# Designing a minibinder for proteasome assembly chaperone 4

The target is proteasome assembly chaperone 4 from Culicinae.

Target sequence: MATLLPSNFSSHLCSVEVCDVQYNMRILKMKDSVFIYIGENKAENFDEMAMALPTETSEICSTTIMGEVVGCGSEDLAQKLARKLKKQVYLSANVPNDRIVRPSIERKLFEEINNNRECF

Starting binder: SSVLFDLMFDIFDTLDVDTEEEEEEYIEEMFEKYKDPFFKEGKSEKKIRKIVKVLVSIAKREKEQQKNN

In silico complex, binder last:
Amino acid sequence: MATLLPSNFSSHLCSVEVCDVQYNMRILKMKDSVFIYIGENKAENFDEMAMALPTETSEICSTTIMGEVVGCGSEDLAQKLARKLKKQVYLSANVPNDRIVRPSIERKLFEEINNNRECF
Amino acid sequence: SSVLFDLMFDIFDTLDVDTEEEEEEYIEEMFEKYKDPFFKEGKSEKKIRKIVKVLVSIAKREKEQQKNN
């Protein structure tokens, strides 16, 4: 039962394996914003979400929409993404806050942006 | 397949509420429609309702921004 997307929305799926765990990155491009979900392919948790956007002065405003205030890595990454993409970003990054896993997932995400910018 | 993204796409496609009462009814409708697949994933009723509310809030924000453009 697939729901049709609005004609100016698009979705993109990519994956990365880190430490024998497969992570899916699901991107929904909207008119003036992007929603990015990251989580394990076996269990799609939705435990945190943050939003970030550039302001008129090019500073980045962000907030945590869902999840614990302490240890919410989604807000930090949302800020980086909003700066890179120069647009509003909703990010749900359901990944361990691990010194190996998180940088690897971030690197893959930025590679995907550089190679497929039109999907964001 | 993703139950989460099926729900999100459905909300973005069908959300059309003008009042708080209509929004509450819509949230309940979406919860009833998607609760069983989420239960199979092991999510609690409280968690499912939170997911629906968050996605509705995002969809409302996005539709309001489209009106200003």
């Amino acid at each position: 039962m697939a729901t049709l997307l609005p004609s100016n929305f698009s979705s993109h799926l990519c994956s990365v394996e880190v430490c024998d765990v497969q992570y899916n990155m699901r991107i929904l491009k909207m008119k003036d914003s992007v929603f990015i979900y990251i989580g394990e392919n076996k269990a799609e948790n939705f435990d945190e979400m943050a939003m970030a956007l550039p302001t008129e002065t090019s500073e980045i405003c962000s907030t945590t929409i869902m999840g614990e205030v302490v240890g919410c890595g989604s807000e930090d990454l949302a800020q980086k993404l909003a700066r890179k993409l120069k647009k509003q970003v909703y990010l749900s990054a359901n990944v361990p806050n691990d010194r190996i896993v998180r940088p690897s997932i971030e690197r893959k995400l930025f590679e995907e942006i550089n190679n497929n910018r039109e999907c964001f | 397949s993703s139950v989460l993204f099926d729900l999100m796409f459905d909300i973005f496609d069908t959300l059309d509420v003008d009042t708080e009462e209509e929004e509450e009814e819509y949230i309940e409708e979406m919860f009833e429609k998607y609760k069983d697949p989420f239960f199979k994933e092991g999510k609690s009723e409280k968690k499912i309702r939170k997911i629906v509310k968050v996605l509705v809030s995002i969809a409302k924000r996005e539709k309001e921004q489209q009106k200003n453009n």

All structures and outcomes here are computed predictions, not laboratory measurements.

## Candidate 1

The binder's Phe5 rests on target Arg26, Phe35 and Tyr37, and its Glu62 hydrogen-bonds to target Ser33, Gln88 and Tyr90. What happens with glutamine in place of Phe5, glutamate in place of Asp10, arginine in place of Lys50 and leucine in place of Glu62?

The result is a poorer predicted binder. Gln5 keeps only target Arg26, and Leu62 still packs but cannot form those hydrogen bonds. Either loss could be responsible.

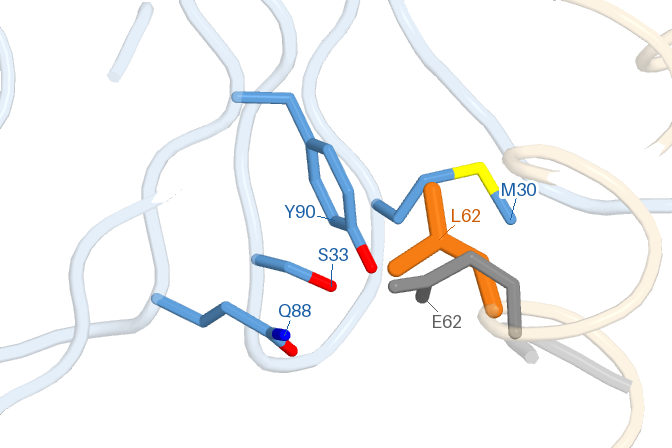
Leucine in place of Glu62 near target Met30, Ser33, Gln88 and Tyr90, with the old side chain gray, the new one orange and target residues blue. Each close-up shows one of several predicted models, with close polar atoms joined by dashes; the text goes by what most predictions agree on, which may be fewer bonds.

## Candidate 2

Binder Leu4 touches target Tyr37 and Phe46, while binder Phe9 touches target Thr3, Leu5 and Leu28. How does the design fare with lysine in place of both Leu4 and Glu41, asparagine in place of Phe9 and serine in place of Gln65?

The predicted effect is strongly negative, and no reliable binding arrangement emerges. Making two hydrophobic contacts on the first helix polar is a plausible cause.

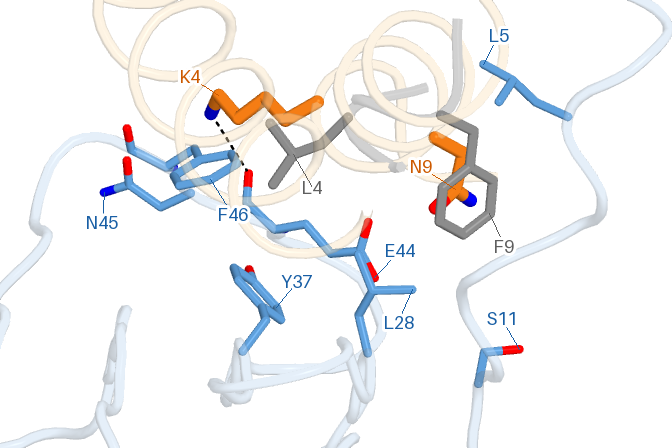
Lysine and asparagine in place of Leu4 and Phe9, near target Leu5, Leu28, Tyr37 and Phe46.

## Candidate 3

On the binder's third helix, Ile58 meets target Met49 and Tyr90, and Arg61 hydrogen-bonds to target Gln88 and Tyr90. What follows from glutamine in place of Ile58, leucine in place of Arg61 and tryptophan in place of Phe12?

This candidate is far inferior by the score. Trp12 preserves the old contacts, but Gln58 loses target Met49 and Leu61 disengages. The patch seems to need hydrophobic packing with polar partners beside it.

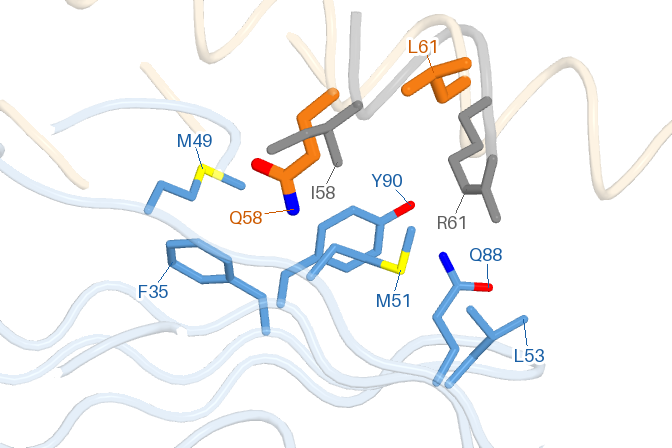
Glutamine and leucine in place of Ile58 and Arg61, near target Met49, Gln88 and Tyr90.

## Candidate 4

Binder Lys47 forms a salt bridge with target Asp47, and binder Gln65 hydrogen-bonds to target Gln88. What about leucine in place of both Lys47 and Ile58, with methionine in place of Gln65?

The predicted effect is negative. Leu58 packs much as isoleucine does, so the vanished polar links at binder positions 47 and 65 are likelier causes.

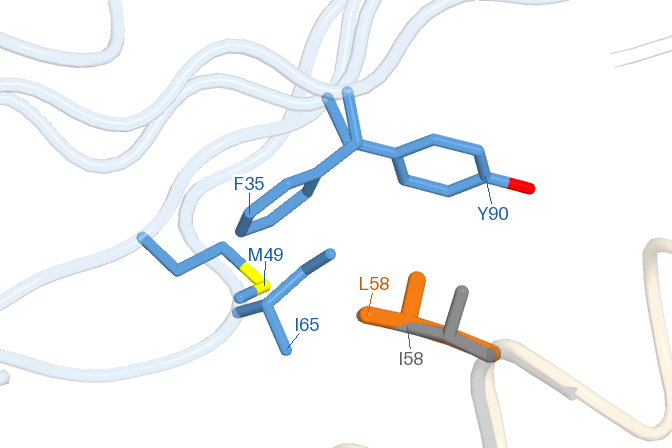
Leucine in place of Ile58, near target Met49 and Tyr90.

## Candidate 5

What does leucine in place of Phe5 do alone, where the binder's ring meets target Arg26, Phe35 and Tyr37?

It makes a much poorer predicted binder. Leu5 touches only target Arg26. Although hydrophobic, it apparently lacks the reach or shape to meet the aromatic residues.

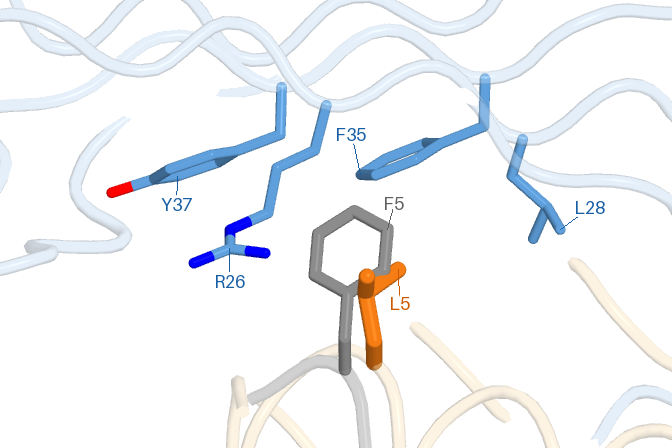
Leucine in place of Phe5, near target Arg26, Phe35 and Tyr37.

## Candidate 6

Binder Ile51 lies against target Phe46, while binder Asp13 grazes target Leu4. What comes of valine in place of both Ile51 and Ile58, with threonine in place of Asp13?

The score is essentially unchanged, so the incumbent stays. Both valines retain their partners, and Thr13 meets target Pro6 and Phe9. Target Phe35 loses binder Phe5 but gains binder Phe12 and Leu55, which may even things out.

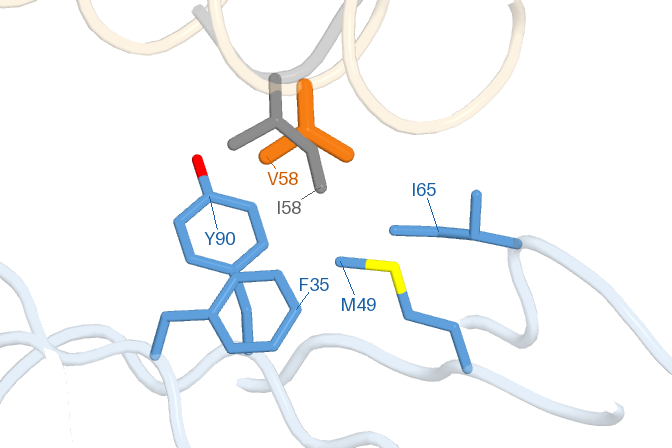
Valine in place of Ile58, near target Met49 and Tyr90.

## Candidate 7

Binder Ser2 hydrogen-bonds to target Glu44 and, like binder Phe5, touches target Arg26. How does lysine in place of each of Ser2, Phe5 and Arg61 fare?

It is far inferior by the score, with no dependable placement on the target. Positive charges near target Arg26 and the missing ring could both contribute.

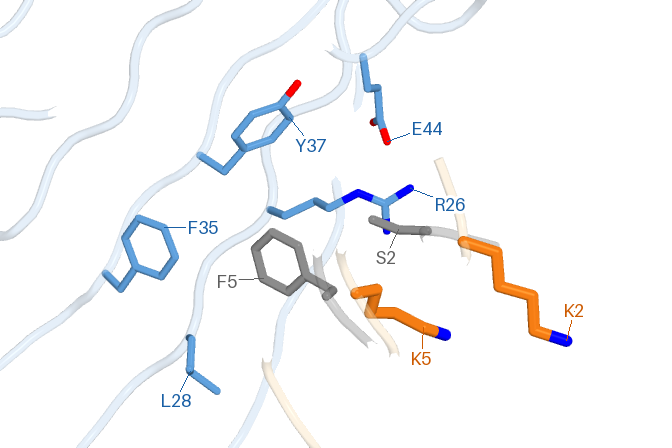
Lysines in place of Ser2 and Phe5, near target Arg26, Phe35 and Glu44.

## Candidate 8

Binder Leu4 and Phe5 together cover target Phe35, Tyr37 and Phe46. What happens with threonine in place of Ser1, glutamate in place of Leu4 and tyrosine in place of Phe5?

The predicted effect is large and negative. Glu4 loses target Tyr37, Tyr5 loses target Phe35, and hydrogen bonds to target Glu44 and Phe46 disappear. Added polarity probably suits this aromatic surface badly.

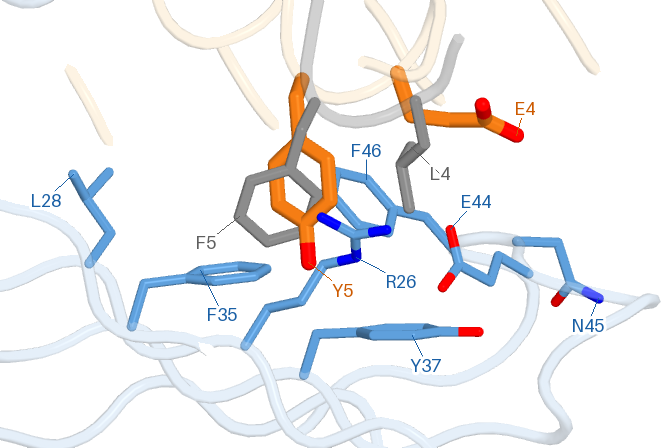
Glutamate and tyrosine in place of Leu4 and Phe5, near target Phe35, Tyr37 and Phe46.

## Candidate 9

Binder Phe12 sits against target Phe9 and Met30. What is the effect of tyrosine in place of Phe12?

The candidate is a poorer predicted binder. Its contacts are the same and do not explain this, though a hydroxyl may be unwelcome among nonpolar neighbors.

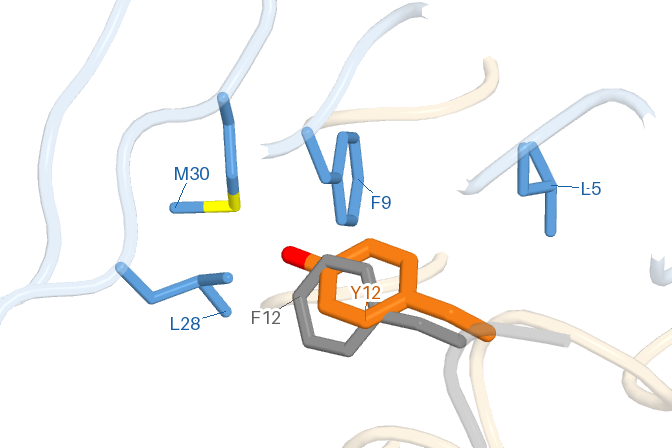
Tyrosine in place of Phe12, near target Phe9 and Met30.

## Candidate 10

Binder Leu55 touches target Phe46. What does phenylalanine in place of Leu55 do?

It gives a better predicted binder, which becomes the incumbent. Phe55 keeps the same partner, and the larger ring plausibly fills the space beside it more fully.

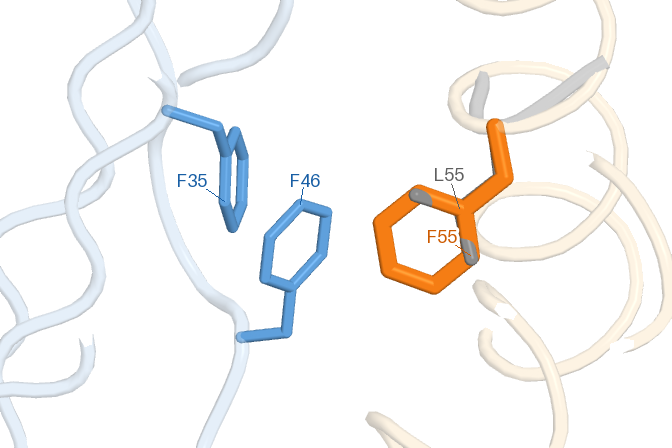
Phenylalanine in place of Leu55, near target Phe35 and Phe46.

## Candidate 11

Binder Met8 covers target Leu28 and Phe35, while binder Ser2 and Lys43 hydrogen-bond to target Glu44. What about tryptophan in place of Ser2, glycine in place of Met8 and isoleucine in place of Lys43?

The candidate is far inferior by the score. Trp2 finds target Arg26 and Tyr37, but Gly8 and Ile43 make no lasting contact. Glycine likely leaves a cavity and loosens the helix.

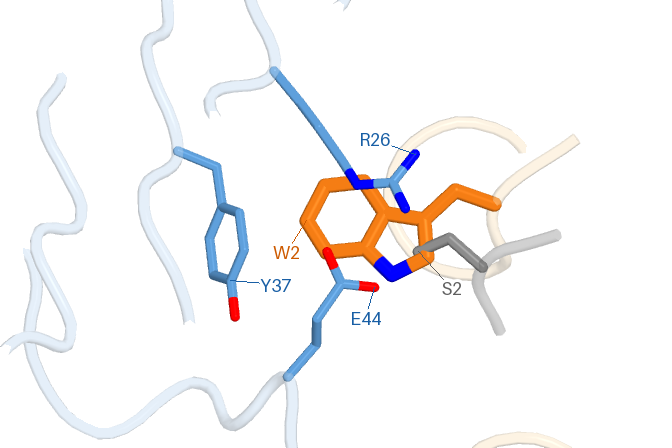
Tryptophan in place of Ser2, near target Arg26, Tyr37 and Glu44.

## Candidate 12

Binder Phe9 now rests on target Leu28, and binder Lys47 engages target Phe46, Asp47 and Met66. What follows from asparagine in place of Phe9, proline in place of Lys43, glutamine in place of Lys47 and glutamate in place of Gln65?

A much poorer predicted binder results, sitting differently on the target. Asn9 and Gln47 only brush the surface, Pro43 has no stable partner, and Glu65 may be repelled by nearby target Asp32.

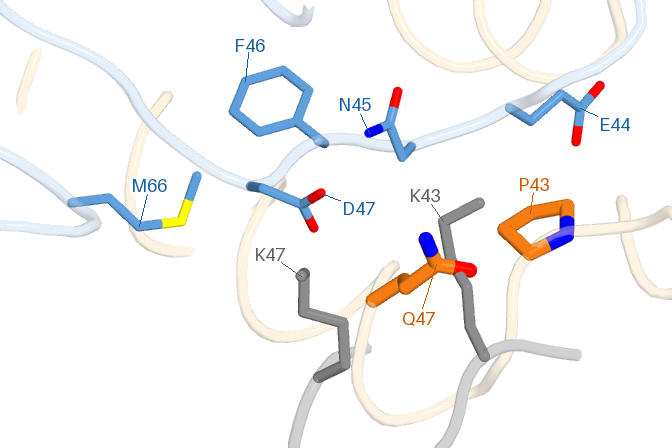
Proline and glutamine in place of Lys43 and Lys47, near target Glu44, Phe46 and Asp47.

## Candidate 13

Binder Val54 touches target Phe46, Ile65 and Met66. How does alanine in place of Val54 fare, with leucine in place of Met8 and phenylalanine in place of Lys43?

The predicted effect is positive, and all three mutations carry forward. Leu8 retains target Leu28 and Phe35, Phe43 meets target Asn45, and Ala54 keeps only target Met66. Binder Phe55 now reaches target Phe35, suggesting closer packing, though no single mutation can be credited.

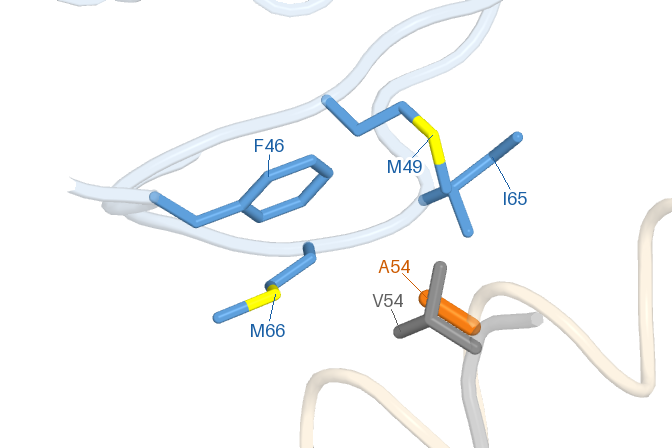
Alanine in place of Val54, near target Phe46, Ile65 and Met66.

## Candidate 14

Binder Phe12 now contacts target Phe9, Leu28 and Met30. What comes of proline in place of Phe12, asparagine in place of Asp13 and arginine in place of Lys50?

The predicted effect is strongly negative. Arg50 still touches target Met66, but Pro12 keeps only target Phe9 and probably distorts the first helix.

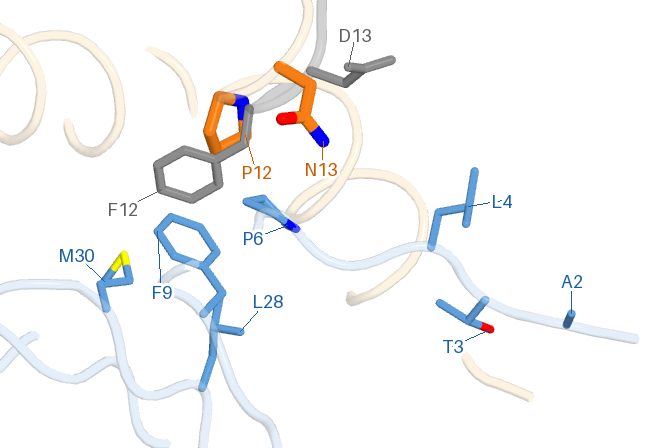
Proline and asparagine in place of Phe12 and Asp13, near target Phe9, Leu28 and Met30.

## Candidate 15

Binder Phe5 now spans target Arg26, Ile27, Leu28, Phe35 and Tyr37. What happens with isoleucine in place of Leu4, methionine in place of Phe5, leucine in place of Phe12 and asparagine in place of Asp36?

This candidate is superior by the score and becomes the incumbent. Ile4 keeps target Tyr37 and Phe46, Met5 keeps target Arg26 and Phe35, Leu12 keeps target Met30, and Asn36 stays off the interface. The reduced contacts do not explain the gain, though flexible methionine reaches target Phe35 where leucine does not.

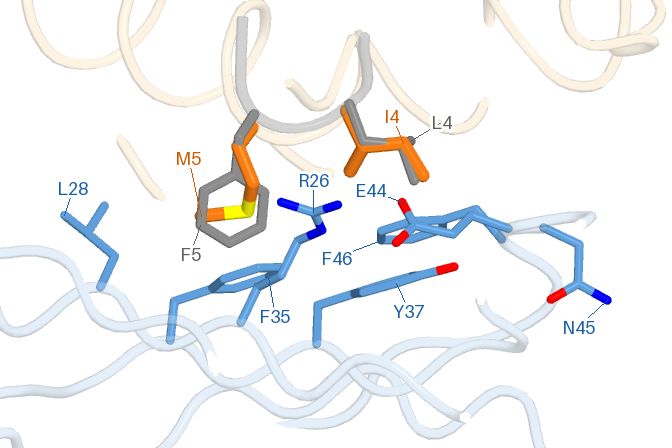
Isoleucine and methionine in place of Leu4 and Phe5, near target Arg26, Phe35, Tyr37 and Phe46.

## Candidate 16

Binder Arg61 lies against target Met51 and Tyr90 and hydrogen-bonds to target Gln88. What about leucine in place of Arg61, arginine in place of Leu8 and phenylalanine in place of Tyr34?

It is inferior by the score. Arg8 only skims the hydrophobic patch, Leu61 retains just target Met51, and binder Glu62 loses its bond to target Gln88. Both sites probably receive the opposite of the chemistry they prefer.

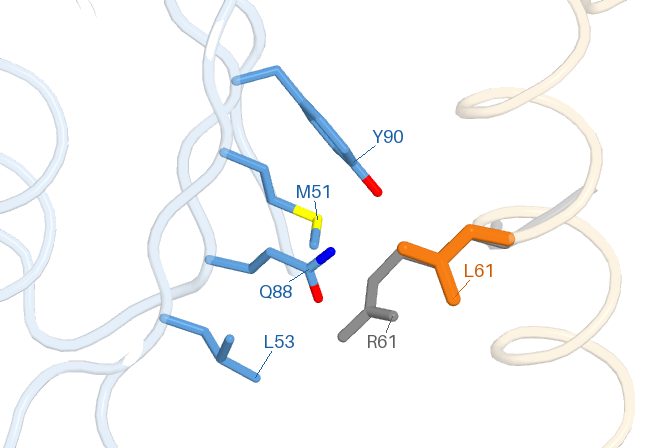
Leucine in place of Arg61, near target Met51, Gln88 and Tyr90.

## What the target wants

Candidate 15 is the best overall and a far better predicted binder than the start. It also carries the mutations of candidates 10 and 13.

Final binder: SSVIMDLLFDILDTLDVDTEEEEEEYIEEMFEKYKNPFFKEGFSEKKIRKIVKAFVSIAKREKEQQKNN

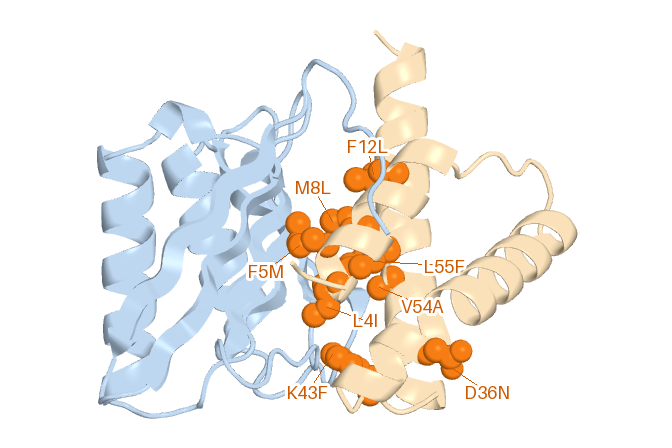
The final complex, with the target pale blue, the binder pale orange and side chains that differ from the start as orange spheres.

The predictions favor a hydrophobic face on the binder's first helix, with Ile4, Met5, Leu8, Phe9 and Leu12 covering target Leu28, Met30, Phe35, Tyr37 and Phe46. On the third helix, they favor phenylalanine at 55 against target Phe35 and Phe46, with aliphatic residues at 51, 54 and 58 along target Met66 and Met49.

Around this core, the favored designs keep binder Lys47 paired with target Asp47, and binder Arg61, Glu62 and Gln65 hydrogen-bonded around target Gln88.

The predictions disfavor polar or charged side chains in the core, glycine or proline in the first helix, and loss of those polar links, although most of this evidence comes from combined mutations. Tested alone, leucine at binder position 5 and tyrosine at 12 are both predicted to weaken binding.